# Designing an antibody against a bacterial clan AA aspartic protease

An aspartate on a beta strand stands out at this site on a bacterial clan AA aspartic protease: three residues from the CDR-H3 loop of the starting antibody Fv gather around it.

Target sequence: MMEGVVNARLEPVITVSLLGSAGQTEEVDAVVDTGFNGFLTLPPMLVADLGLPVVGDGKAVLADGSEAVFDLYSVTVLWDGQPRAVETGAVGGDPLVGMALMEGHDLSIQVRDGGRVLIQAGE

Starting Fv: VH: QVQLVQSGAEVKKPGASVKVSCKASGYNFANRFMHWVRQAPGQGLEWMGRILPLLGITKYAPRLQDRVTMTRDTSTSTVYMELSSLRSEDTAVYYCARLVLRLITGGDVWGQGTTVTVSS VL: DVVMTQSPLSLPVTLGQPASISCKSSQSVVDDDGTNFLNWFQQRPGQSPRRLIYKASERVSGVPDRFSGSGSGTDFTLKISRVEAEDVGVYYCMQRMHSPITFGQGTRLEIK

That aspartate is Asp29. Antibody residues carry a VH or VL label, and unlabelled residues belong to the target. Numbering runs sequentially along each chain. All structures and effects on binding here are computed, with outcomes reflecting a prediction model's assessment of the interface rather than any measurement. Each variant is built on and compared with the current lead, initially the starting Fv.

Variant 1. VH p.Arg32Phe, in CDR-H1, is predicted to be severely damaging. The arginine rests against Thr15 and forms a salt bridge with Glu27. The variant cannot be placed reliably, so its contacts are unknown, but a rigid aromatic ring may fit poorly here.

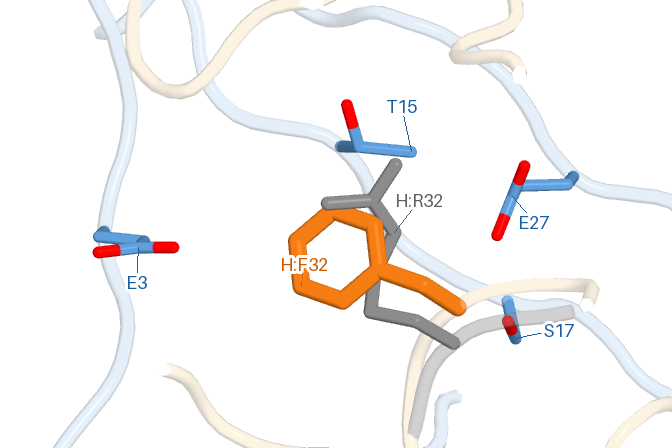
VH p.Arg32Phe laid onto the earlier design's pose, with the old side chain gray, the new one orange, and target residues Glu3, Thr15, Ser17 and Glu27 blue. These views use one predicted model apiece and draw its polar contacts as dashes; the text goes by what most predictions agree on, which may be fewer bonds.

Variant 2. VH p.Phe33Leu, next along the loop, is predicted to be tolerated. Leucine keeps the backbone hydrogen bond and packing with Glu27 but lacks the ring's reach to Thr25 and Glu26. New contacts elsewhere, including a salt bridge from VH Arg50 to Glu26, may compensate. The current lead keeps phenylalanine.

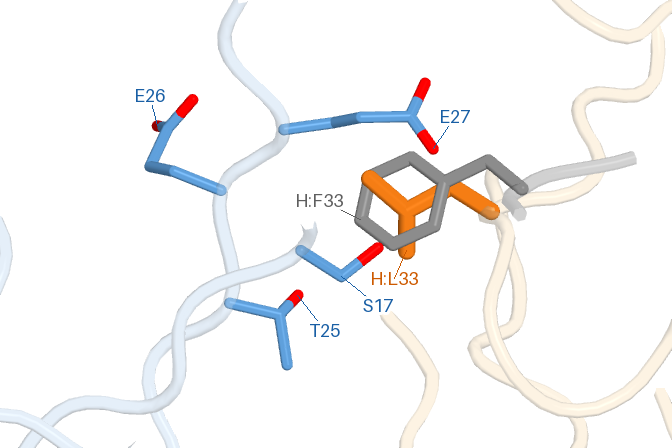
VH p.Phe33Leu with Ser17, Thr25, Glu26 and Glu27.

Variant 3. VH p.Tyr27Glu, also in CDR-H1, makes no clear difference in silico and is set aside. Tyrosine has no consistent target contact. Glutamate reaches Met1 but sits near the similarly charged Glu3, so gain and repulsion may cancel.

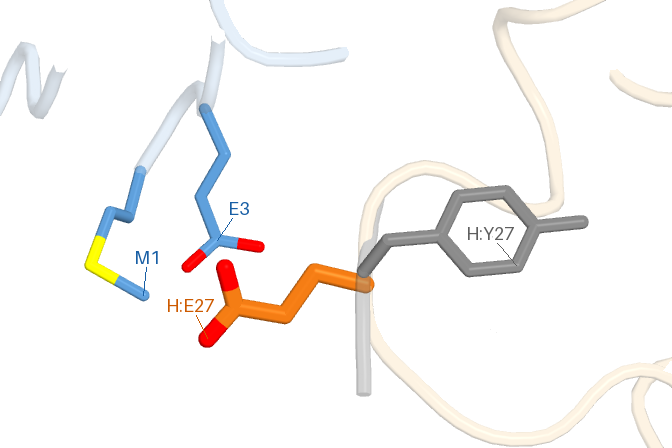
VH p.Tyr27Glu beside Met1 and Glu3.

Variant 4. VH p.Arg102Lys, in CDR-H3, underperforms in silico. Arginine only grazes Asp29 and Pro43 in this model, and lysine is just as loosely associated with Glu26 and Glu27. The charge is preserved, and these faint contacts do not explain the decline.

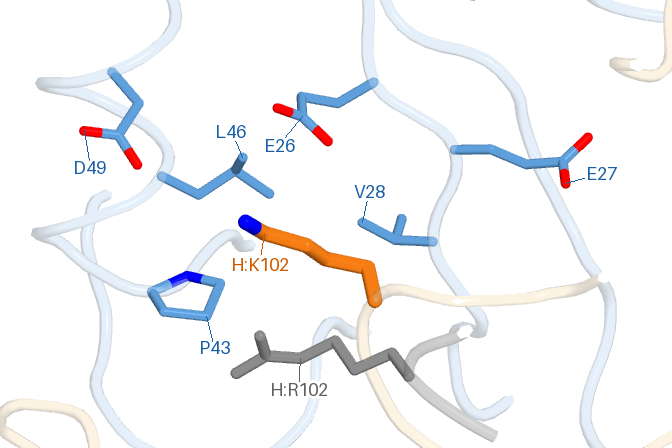
VH p.Arg102Lys with Glu26, Glu27, Val28, Pro43, Leu46 and Asp49.

Variant 5. VH p.Asn31Glu, in CDR-H1, outperforms the starting Fv in silico and becomes the current lead. Both residues hydrogen-bond through their backbone to Ser17 and also bond to the backbone of Gly81. Packing shifts from Leu78 to Gly81, while VH Ile104 loses a backbone hydrogen bond to Asp29. This exchange offers no obvious reason for the improvement.

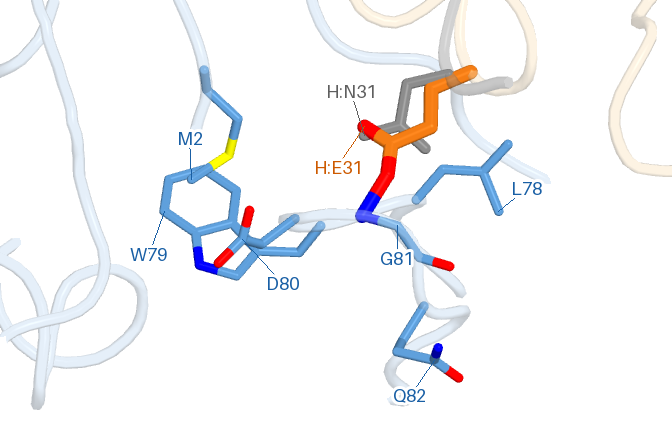
VH p.Asn31Glu with Met2 and the stretch from Leu78 to Gln82.

Variant 6. VH p.Leu54Phe, in CDR-H2, is predicted to be advantageous and is carried forward. Leucine touches only Leu78, whereas phenylalanine spans Leu78 and Pro83. The broader ring probably buries more of this nonpolar surface. VH Leu52 and VH Ile104 also gain packing contacts.

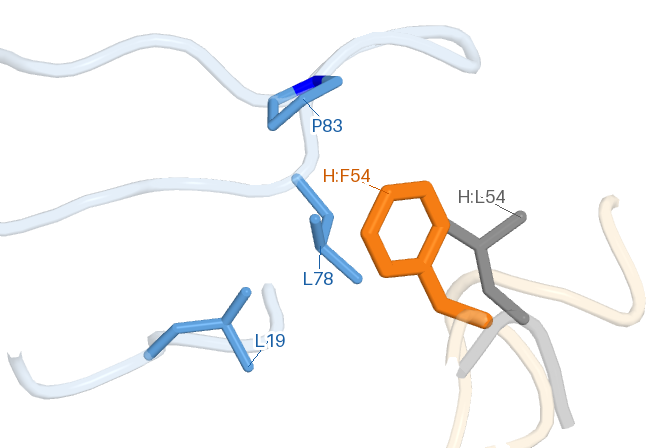
VH p.Leu54Phe near Leu19, Leu78 and Pro83.

Variant 7. With VL p.Lys55His, in CDR-L2, the design underperforms in silico. Lysine forms a salt bridge with Asp94, while the shorter, mostly uncharged histidine finds no lasting partner. Losing that ion pair is a likely cause, though other contacts vanish too, including a salt bridge from VH Arg102 to Asp49.

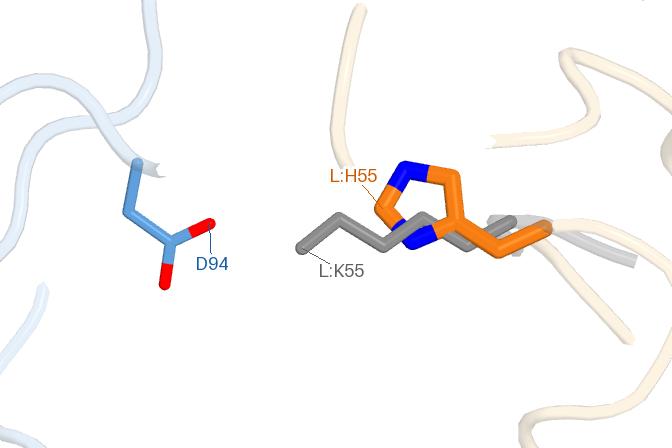
VL p.Lys55His with Asp94.

Variant 8. VH p.Arg32Leu comes out level with the current lead in silico and is not adopted. Leucine still lies against Thr15 and Glu27, and VH Arg98 takes over the salt bridge to Glu27. Position 32 therefore seems able to do without a charge, which suggests that phenylalanine's problem in variant 1 is shape or bulk.

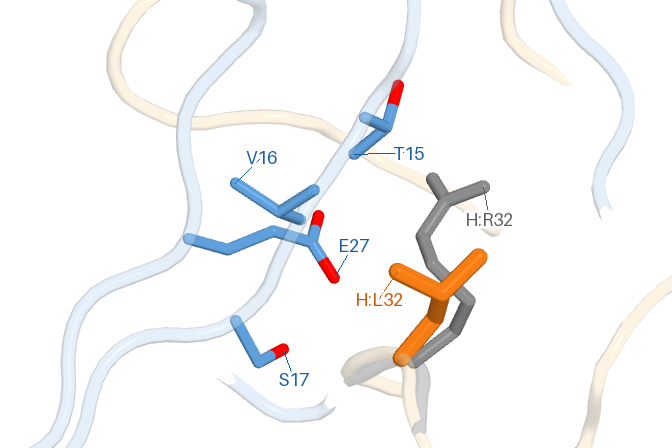
VH p.Arg32Leu with Thr15, Val16, Ser17 and Glu27.

Variant 9. VH p.Leu55Phe, in CDR-H2, outperforms the current lead in silico and replaces it. Leucine makes no stable target contact at this stage, but phenylalanine reaches both Leu19 and Leu78. Together with VH Phe54, it appears to cover a continuous hydrophobic patch.

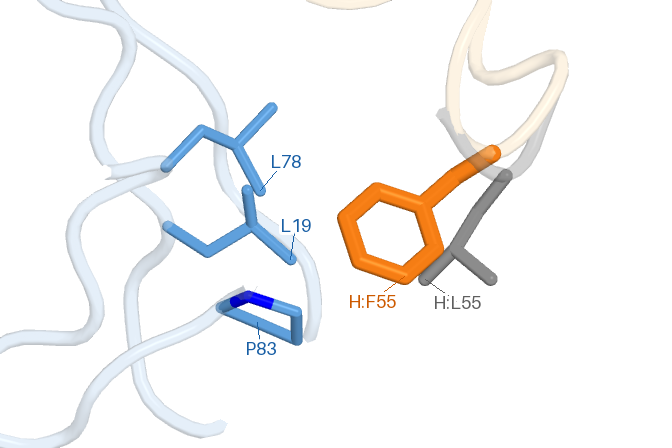
VH p.Leu55Phe near Leu19, Leu78 and Pro83.

Variant 10. For VL p.Glu58Tyr, in CDR-L2, the prediction is essentially unchanged. A salt bridge with Arg9 gives way to packing against the same residue. Aromatic rings often associate well with arginine, which may make this an even trade. Glutamate stays.

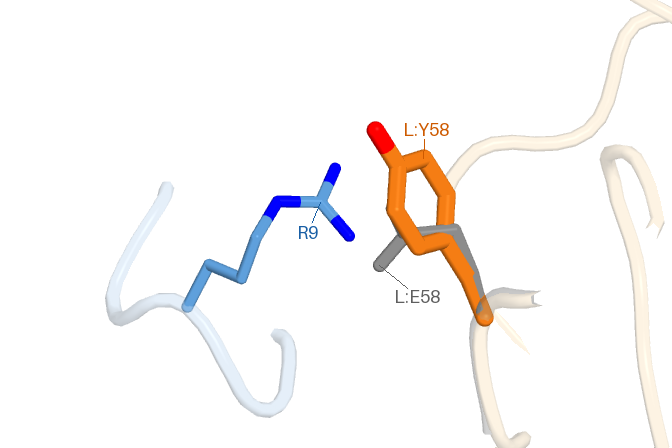
VL p.Glu58Tyr beside Arg9.

Variant 11. VH p.Phe55Asp underperforms by a wide margin in silico. The ring's packing against Leu19 and Leu78 disappears, and aspartate merely brushes Leu19 and Thr25. A small, charged side chain is probably a poor match for this greasy patch, even though VH Phe54 now reaches Leu19.

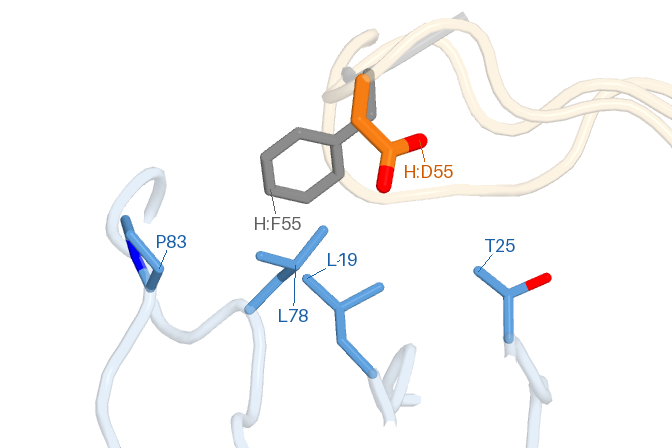
VH p.Phe55Asp with Leu19, Thr25, Leu78 and Pro83.

Variant 12. VH p.Ile104Asn, in CDR-H3, is predicted to be tolerated. Isoleucine contacts Val13, Asp29, Ala30 and Asp94 and makes a backbone hydrogen bond to Asp29. Asparagine retains only the packing with Asp29, and the contacts leave it unclear why this costs so little. The current lead keeps isoleucine.

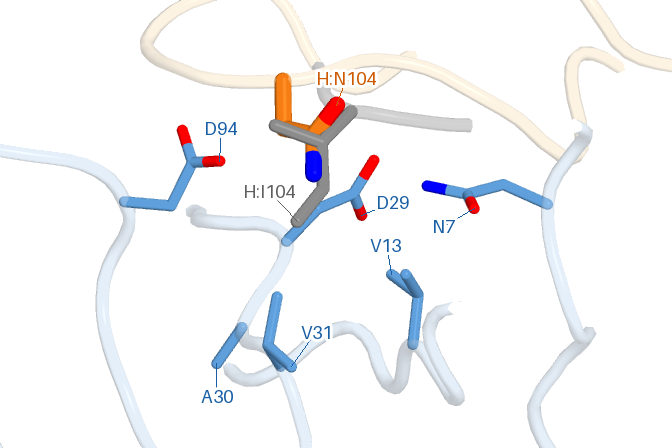
VH p.Ile104Asn with Asn7, Val13, Asp29, Ala30, Val31 and Asp94.

Variant 13. VH p.Thr105Ser, its neighbor, is neutral in silico and is not retained. Serine gives up packing with Val5 and Asn7 and a backbone hydrogen bond to Asp29. It still touches Val13 and preserves the hydroxyl's bond to Asp29, which may be enough.

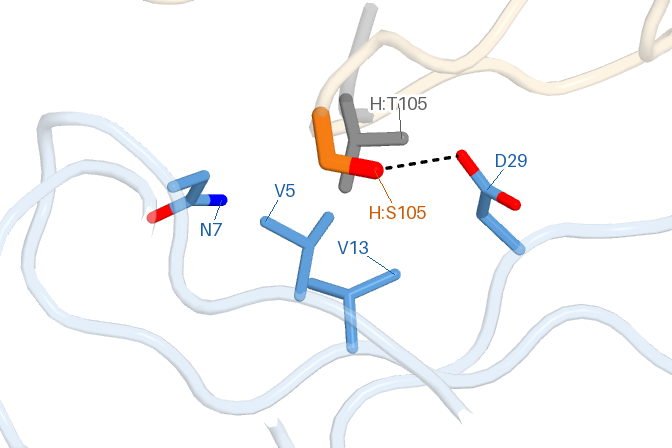
VH p.Thr105Ser with Val5, Asn7, Val13 and Asp29.

Variant 14. VH p.Leu99Gly, at the base of CDR-H3, is predicted to be tolerated. Leucine only skims Glu27, and glycine has no persistent contact, so there is apparently little interface to lose. Leucine remains in the current lead.

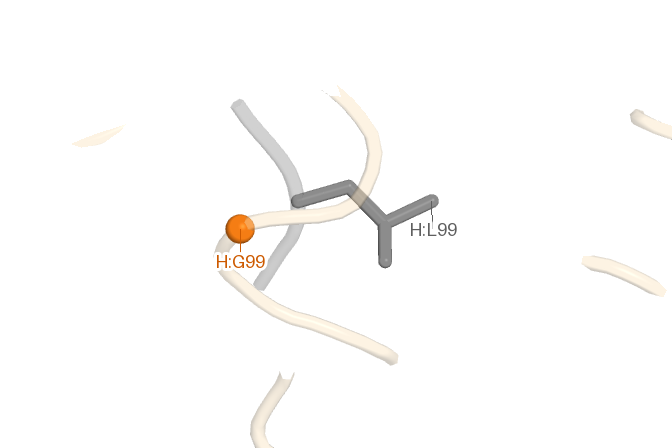
VH p.Leu99Gly, with no target residue close enough to draw.

Variant 15. VH p.Arg50Lys, in CDR-H2, is predicted to be damaging. Arginine hydrogen-bonds to the backbone of Thr25, which lysine hardly reaches. Since both are positive, arginine's length and hydrogen-bonding geometry probably account for the difference.

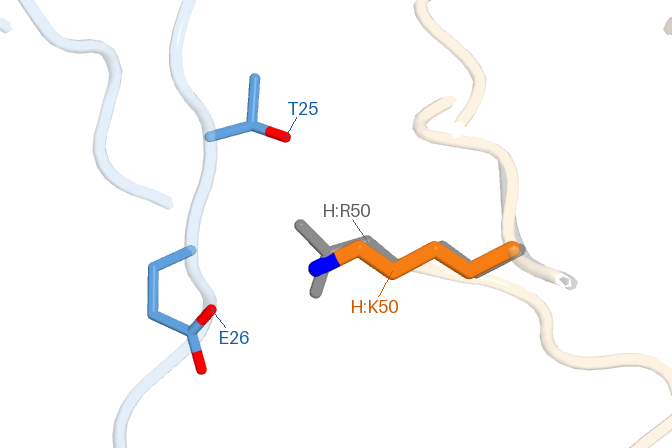
VH p.Arg50Lys beside Thr25 and Glu26.

Variant 16. VH p.Leu103Thr, in CDR-H3, outperforms the current lead in silico and is kept. Leucine makes only glancing contact with Asp29, whereas threonine hydrogen-bonds to it. A hydroxyl is a natural partner for a carboxylate, and that gain seems to outweigh the lost packing between VH Arg32 and Glu27.

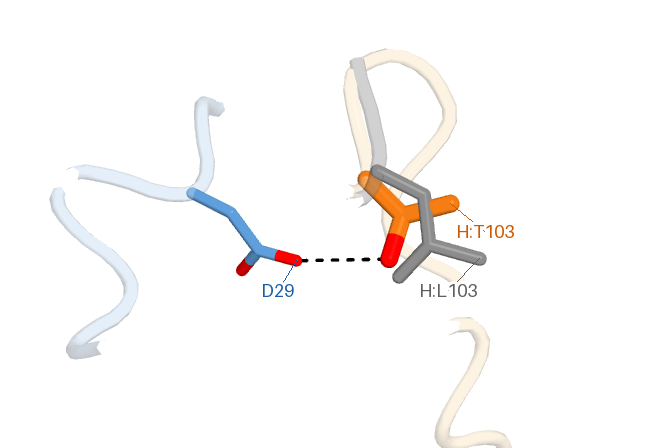
VH p.Leu103Thr with Asp29.

The best design overall is variant 16, which carries VH p.Asn31Glu + p.Leu54Phe + p.Leu55Phe + p.Leu103Thr and an unchanged VL. It far outperforms the starting Fv in silico, and its interface is predicted with confidence.

Final Fv: VH: QVQLVQSGAEVKKPGASVKVSCKASGYNFAERFMHWVRQAPGQGLEWMGRILPFFGITKYAPRLQDRVTMTRDTSTSTVYMELSSLRSEDTAVYYCARLVLRTITGGDVWGQGTTVTVSS VL: DVVMTQSPLSLPVTLGQPASISCKSSQSVVDDDGTNFLNWFQQRPGQSPRRLIYKASERVSGVPDRFSGSGSGTDFTLKISRVEAEDVGVYYCMQRMHSPITFGQGTRLEIK

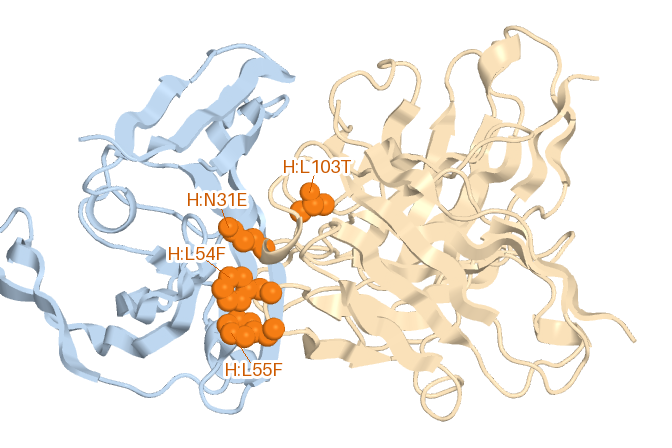
The final complex, with the target pale blue, the antibody pale orange and the side chains that differ from the start as orange spheres.

Against this target, the predictions favor aromatic cover for the patch formed by Leu19, Leu78 and Pro83, with phenylalanine at both VH 54 and VH 55. Along the strand from Thr25 to Asp29, they favor well-placed hydrogen bonds, notably from VH Arg50 to Thr25 and from VH Thr103 to Asp29. They also prefer glutamate to asparagine at VH 31, lysine at VL 55 opposite Asp94, and arginine at VH 102, which pairs with Glu26 and Asp49 in the final model.

There is more latitude at VH 27, 33, 99, 104 and 105 and at VL 58, although each is tested with only one replacement. VH 32 accepts arginine or leucine against Thr15 and Glu27. The choices the predictions argue against are lysine at VH 50 or VH 102, histidine at VL 55 and, most strongly, phenylalanine at VH 32 or aspartate at VH 55.